Client: The target is a Fur family ferric uptake regulator from Chloroflexota: MSSNLKQRLNRRGIRPTIQRIKVLEYLFHSQTHPTVDEIFTDLSQEIPTISKATIYNTLHRFIDAGIVRKIPSDTDAQHYEIVIKDHGHFKCLACGKIFDFAIDYDHLEVDGLEGFIIEKKDVCYSGICPGCQLNSLQN

The starting minibinder is: MITPEDLLEELRNNSDNFTEEAKEEAEEVIEPLLKDISLSENDPRFDELMRIMSKLSDLIDENPEGVSKEQLEELAKELKEFLKQ

The two are predicted to dock like this:
Amino acid sequence: MSSNLKQRLNRRGIRPTIQRIKVLEYLFHSQTHPTVDEIFTDLSQEIPTISKATIYNTLHRFIDAGIVRKIPSDTDAQHYEIVIKDHGHFKCLACGKIFDFAIDYDHLEVDGLEGFIIEKKDVCYSGICPGCQLNSLQN
Amino acid sequence: MITPEDLLEELRNNSDNFTEEAKEEAEEVIEPLLKDISLSENDPRFDELMRIMSKLSDLIDENPEGVSKEQLEELAKELKEFLKQ
């Protein structure tokens, strides 16, 4: 695992320090969309000398290299994810849970952006998830 | 949010890689500058701050024999310019 992650970072021009490898490993295994506070809380137990500044600048390096992206959100806390494959996000407004779904960004058709240079595509829906719909039907 | 404590911890955790003259620059110039910095992740200047702080990591990686005072003076200039905004 760590030698594969080291190679991924090297291919993107990022020196694979232990702390950078651990942040990347965390994102690969979490299957969640963590905030920096969550990453810090969990990694500081394993790496007591890690700082939030290291986590932030590591994530920004990963974003610049296209390995990680910020999830569009209207909350105060920023969530991050690994960019392994194209997918969108659904946020349930009732429970706050974020669900992943498959989407093909290369074949999205959008009217009104002719001649624009698009550097980033994000698809996010908000609504009520199936579990929360069952709760509302119990009225 | 990043706080002065977070920024100071980063500087101090990397100080083993500084020359003795660079340690003086860090303590006398850079630490006072960092004490004035507190930014939300949503602040439009957040990315610039992270790029400045990441240069410290770059200097350590590029200078295994020790980060020099002159190199930290350049970082301090970037922080001073950042604070003028």

Consultant: All structures and outcomes here are computed predictions, and none has been confirmed by experiment.

Client: Binder F46 rests against target Y56, while binder D61 contacts target R15 and forms a salt bridge with R20. What do F46V and D61N do?

Consultant: The variant is predicted to bind far worse, and it cannot be placed reliably on the target. Valine probably covers less of the tyrosine, and asparagine lacks the charge for a salt bridge, but either mutation could be responsible. The starting design remains the baseline.

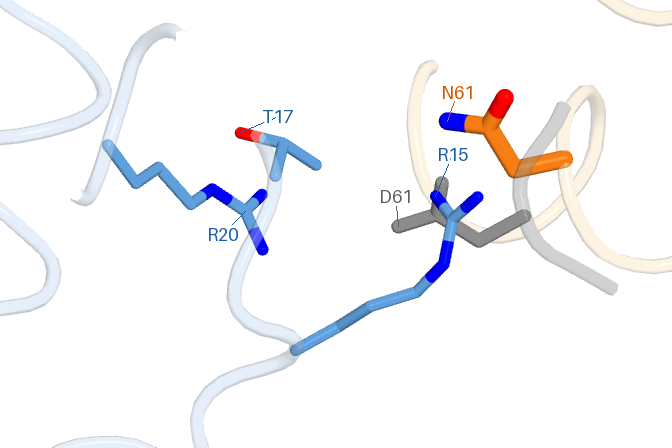
Binder D61N is shown near target R15, T17 and R20, with the old side chain gray, the new one orange and target residues blue. The close-ups each come from a single predicted structure, whose polar contacts are dashed; the text goes by what most predictions agree on, which may be fewer bonds.

Client: What about I2L and M50S? Binder I2 touches target A53 and Y56, and M50, on the binder's third helix, lies against target Y56 and H60.

Consultant: This is expected to be a weaker binder, so the baseline stands. No dependable complex emerges. Changing the branching of one hydrophobic side chain and removing most of another may loosen the fit around target Y56.

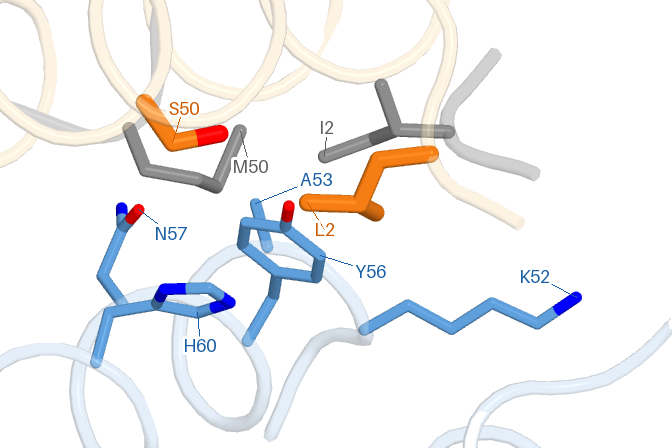
Binder M50S and I2L appear with target K52, A53, Y56, N57 and H60.

Client: In a binder loop, N42 hydrogen-bonds to the backbone of target D76, while binder S54 touches target N57. How do N42R and S54N fare?

Consultant: They are predicted to boost binding, and both enter the baseline. R42 hydrogen-bonds to the target backbone at S73, T75 and A77, and to the T75 side chain. N54 bonds to target R61 and the backbone of N57. Longer polar side chains plausibly reach more partners, though their separate contributions are unknown.

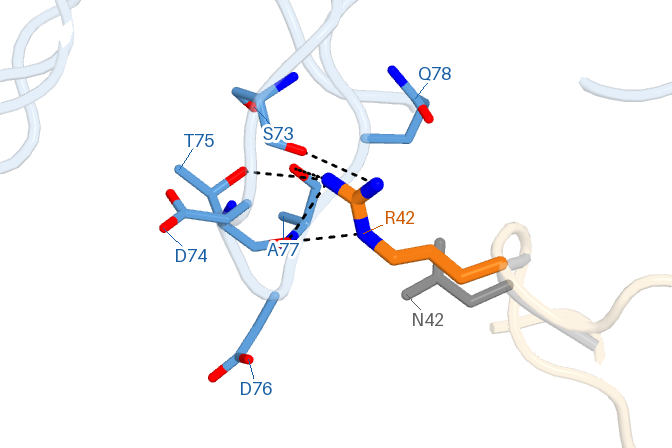
Binder N42R is shown beside target residues S73 through Q78.

Client: Binder E10 hydrogen-bonds to target S51 and T54, and binder E41 bonds to target Y56 and touches Q78. What happens with E10Q and E41Q?

Consultant: The pair is predicted to diminish binding, so both glutamates stay. Q41 keeps its contacts and adds a bond to target Y80, but Q10 trades target S51 and T54 for N57. Those hydroxyl groups may prefer a charged acceptor to a neutral amide.

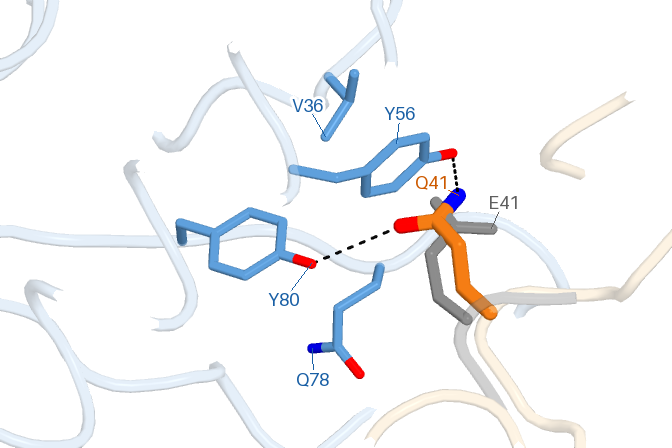
Binder E41Q appears among target V36, Y56, Q78 and Y80.

Client: And N13F, N17K and E62D? N13, on the binder's first helix, bonds to the backbone of target T49; the other two have no lasting target contact.

Consultant: This variant is predicted to bind better and becomes the baseline. F13 spreads across target T49, I50 and S51, K17 stays clear of the target, and D62 grazes target R15. Burying surface under the ring may outweigh the lost hydrogen bond and the contacts that fade at binder E9 and D47, but N13F is not isolated.

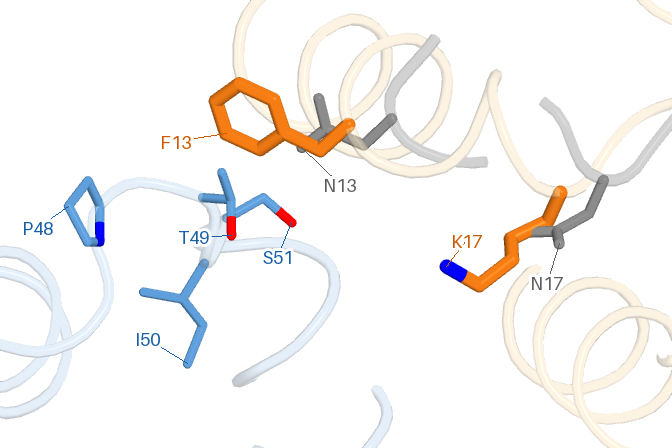
Binder N13F and N17K are shown with target P48, T49, I50 and S51.

Client: Binder R42 now bonds to the target backbone at S73 and T75, while binder F46 and D47 lean on target Y56 and H60, respectively. What of R42H, F46W and D47Q?

Consultant: The result is expected to be a much weaker binder and is set aside. Its placement is uncertain. Histidine may fall short of the target loop, or tryptophan may crowd the tyrosine.

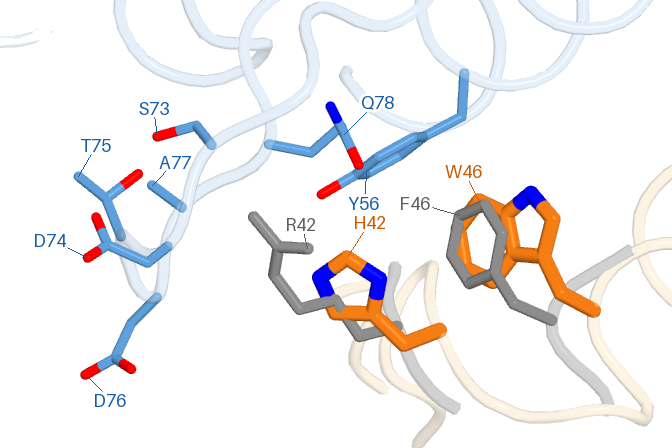
Binder R42H and F46W appear with target Y56 and S73 through Q78.

Client: Binder N54 hydrogen-bonds to target N57 and R61, and binder D62 just brushes target R15. What follows from N54R and D62Q?

Consultant: They are predicted to diminish binding sharply, and neither is kept. R54 reaches the backbone of target H60 and forms a salt bridge with D64, but leaves N57, and Q62 loses touch with the target. Binder D47 and M50 also lose contacts, suggesting that the long arginine disturbs the helix's seating.

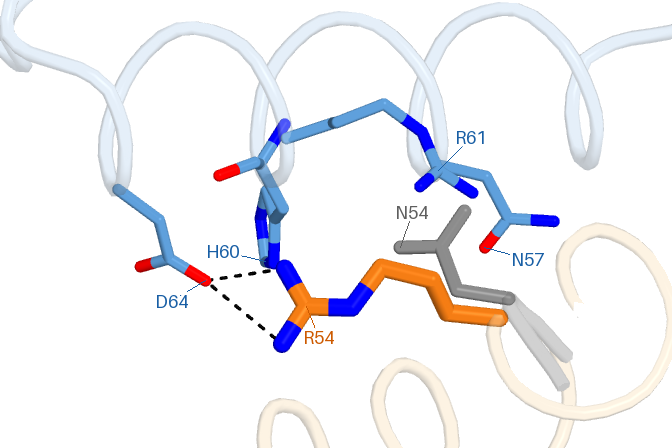
Binder N54R is shown with target N57, H60, R61 and D64.

Client: How about E41R and M53L? Binder E41 bonds to target Y56 and Y80, while binder M53 only skims target N57.

Consultant: That variant is predicted to bind much worse and is dropped. There is no trustworthy arrangement to inspect, but arginine reverses the charge and cannot accept hydrogen bonds from the tyrosine hydroxyls, which may explain the loss.

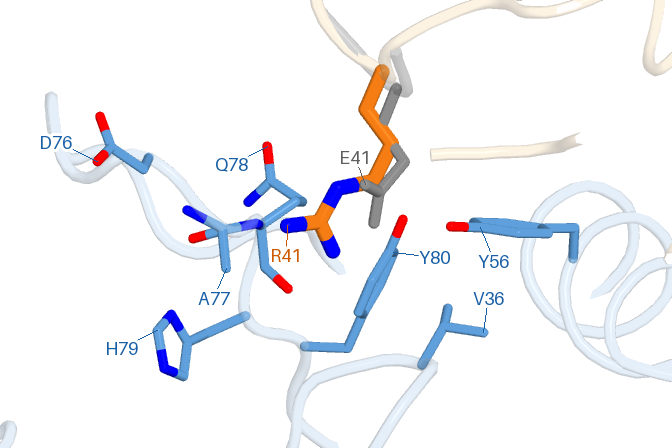
Binder E41R, overlaid on the baseline's pose, appears near target Y56, Q78 and Y80.

Client: Binder E9 lightly touches target S51, and binder M50 nestles against target Y56, N57 and H60. What do E9Q and M50R give?

Consultant: They are expected to give a far weaker binder, so the baseline holds. The modelled complex is unreliable. A plausible cause is the cost of burying a charge where methionine fits between the target's rings.

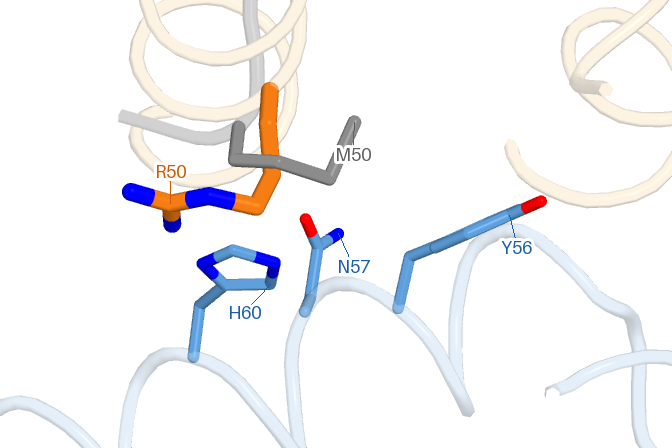
Binder M50R is shown against target Y56, N57 and H60.

Client: Consider I2T, D47L and D61S. Binder I2 contacts target A53 and Y56, binder D47 meets target H60, and binder D61 engages target R15 and R20.

Consultant: This combination is predicted to bind far worse and is discarded. With no clear placement, I can only infer that threonine offers less hydrophobic surface, leucine may suit the histidine poorly, and serine forfeits a salt bridge without compensating bulk.

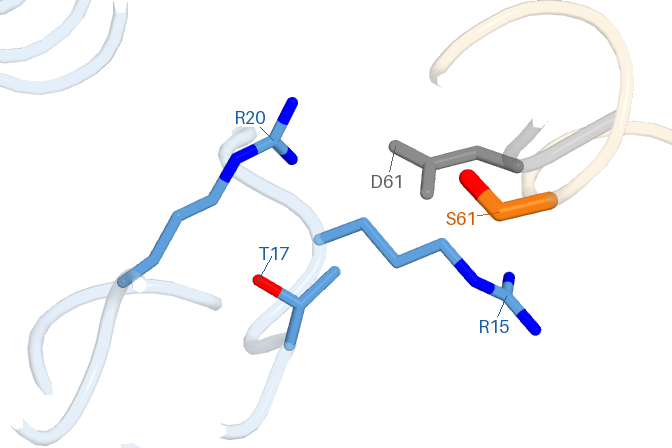
Binder D61S appears beside target R15, T17 and R20.

Client: What about D6E, R42N and N54S? Binder D6 touches target K52, binder R42 bonds to target S73 and T75, and binder N54 to target N57 and R61.

Consultant: They are predicted to diminish binding greatly, and none carries forward. E6 gains a salt bridge to target K52, but N42 returns to the backbone of target D76, and S54 hardly reaches target N57. Undoing the earlier pair of mutations probably costs more than the salt bridge supplies.

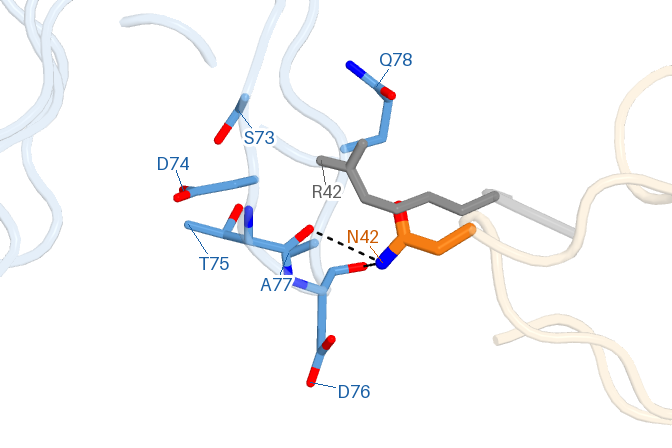
Binder R42N is shown alongside target S73 through Q78.

Client: Binder F13 covers target T49 through S51, binder N54 bonds to target N57 and R61, and binder S57 grazes those two and target R20. What do F13V, N54Q and S57Y do?

Consultant: The variant is expected to be a much weaker binder, leaving the baseline unchanged. Y57 gains hydrogen bonds to target T54, but V13 has no stable contact and Q54 retains only a backbone bond to target R61. The losses apparently outweigh the tyrosine's gains.

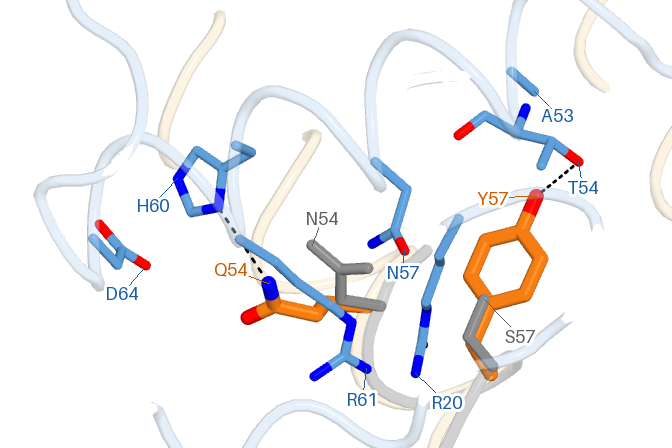
Binder N54Q and S57Y appear with target R20, T54, N57 and R61.

Client: And A26I, D47N and D61Y? A26, on the binder's second helix, is off the interface. Binder D47 touches target H60, and binder D61 contacts target R15 and pairs with R20.

Consultant: This is expected to be a stronger binder, and all three join the baseline. Y61 lies along target R15, P16 and T17, N47 adds a backbone hydrogen bond to target H60, and I26 remains out of contact. Binder N54 shifts a bond from target R61 to R20, and binder D58 moves from target R61 to R15. Broad aromatic packing may make up for the lost salt bridges, though no single mutation can take the credit.

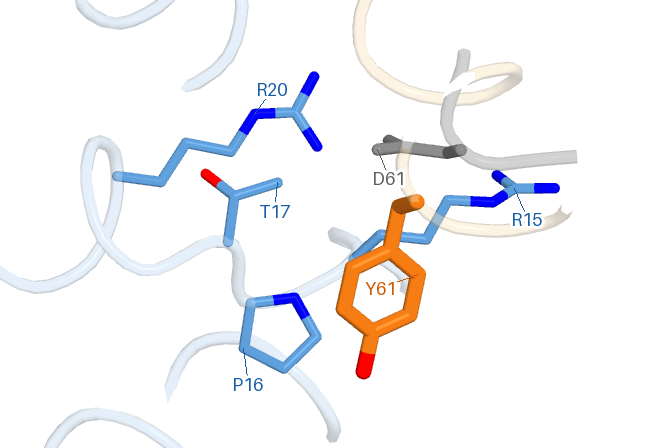
Binder D61Y is shown with target R15, P16, T17 and R20.

Client: Binder E9 rests on target S51, binder R51 brushes target H60, and binder D62 now forms a salt bridge with target R15. How do E9Q, R51T and D62Y fare?

Consultant: Together they are predicted to diminish binding substantially, so they are left out. Q9 still touches target S51, T51 bonds to target H60, and Y62 bonds to target R15 without the charge pairing. That loss may matter, as may contacts lost by binder N47, M53 and N54.

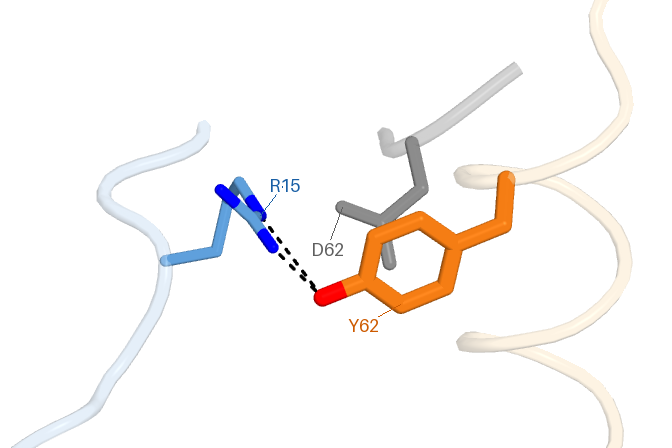
Binder D62Y appears next to target R15.

Client: What happens with E10K and R42Q? Binder E10 bonds to target S51 and T54, and binder R42 to the backbone of target T75.

Consultant: The variant is predicted to bind far worse and is not retained. It finds no convincing position. Lysine cannot accept the hydroxyls' hydrogen bonds and glutamine has less reach than arginine, so both could contribute.

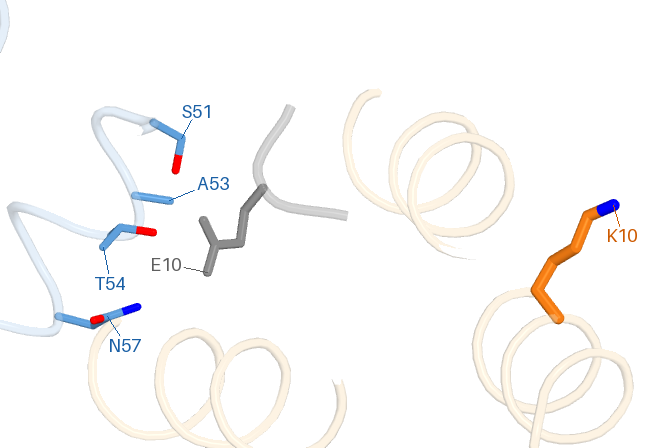
Binder E10K, superimposed on the baseline's pose, is shown with target S51, A53, T54 and N57.

Client: Binder E25 has no persistent target contact, and binder S57 only skims target R20 and N57. What about E25Y and S57A?

Consultant: Predicted binding is essentially unchanged, and so the baseline stays. Y25 remains off the interface, and A57 grazes target T17 and R20. The serine hydroxyl seems to contribute little.

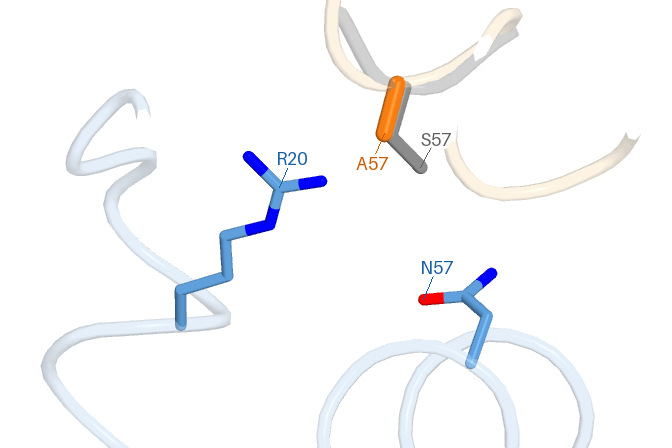
Binder S57A appears near target R20 and N57.

Client: And E9D with F13L? Binder E9 touches target S51, and binder F13 spans target T49, I50 and S51.

Consultant: This variant is predicted to bind about as well as the baseline, which stands. D9 scarcely reaches target S51, while L13 still covers target T49 and S51. A sizeable hydrophobic side chain may suffice there without a ring.

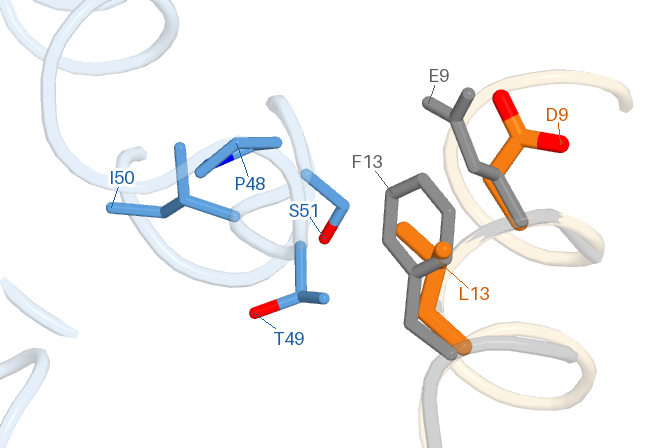
Binder F13L and E9D are shown with target P48 through S51.

Client: Binder I2 sits against target A53 and Y56, binder E41 contacts target Y56, Q78 and Y80, and binder R42 bonds to target T75. What do I2Y, E41Q and R42F give?

Consultant: The expected result is a far weaker binder, so none is adopted. Its contacts cannot be assigned with confidence. Tyrosine may be too bulky at position 2, and phenylalanine's side chain cannot hydrogen-bond to the target loop.

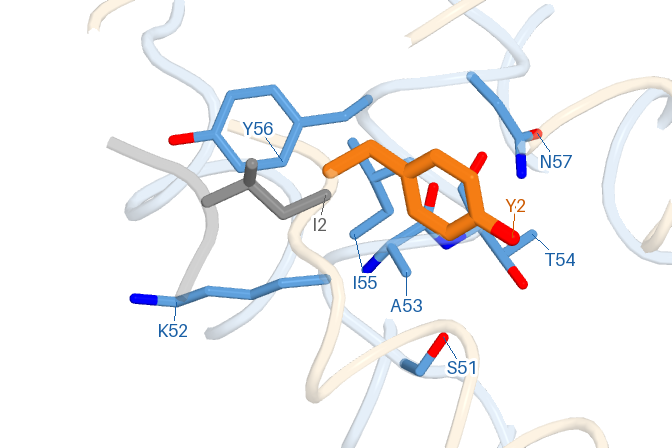
Binder I2Y, placed on the baseline's pose, appears with target S51 through N57.

Client: What of F46L and M50H? Both original binder residues press on target Y56, and M50 also meets target N57 and H60.

Consultant: They are predicted to diminish binding markedly and are not kept. No well-defined complex results. A smaller side chain at 46 and a more polar, rigid one at 50 probably cover the tyrosine less well.

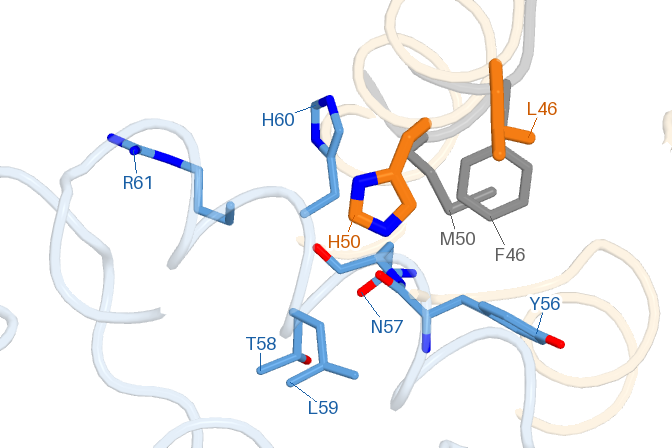
Binder M50H and F46L, overlaid on the baseline's pose, are shown with target Y56 through R61.

Client: Which design is best overall?

Consultant: The baseline carrying N13F, N17K, A26I, N42R, D47N, S54N, D61Y and E62D is predicted to bind far better than the start, with a confidently modelled interface: MITPEDLLEELRFNSDKFTEEAKEEIEEVIEPLLKDISLSERDPRFNELMRIMNKLSDLIYDNPEGVSKEQLEELAKELKEFLKQ

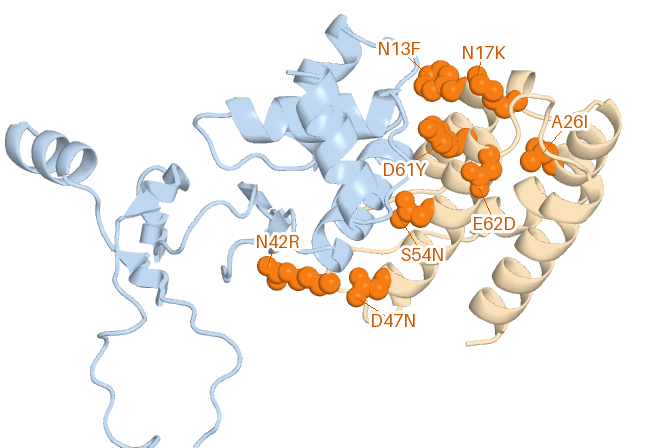
The whole final complex shows the target in pale blue and the binder in pale orange, with side chains that differ from the start as orange spheres.

Client: What does this target want from a binder?

Consultant: The predictions favor hydrophobic cover around target Y56 from binder I2, F46 and M50, with phenylalanine or leucine at binder position 13 against the target's T49 loop. They also favor well-matched polar groups: binder E10 for target S51 and T54, binder E41 for target Y80, binder R42 for the backbone around target T75, and binder N54 for target N57. Near target R15 and R20, the preferred design combines binder Y61 with the acidic D58 and D62.

Since the mutations come in groups, these individual preferences are inferences. The predictions argue against polar or reshaped side chains in the hydrophobic cluster, neutralizing or reversing binder E10 and E41, shortening R42, and changing the length of N54. A new salt bridge or hydrogen bond does not by itself improve predicted binding when established contacts are lost.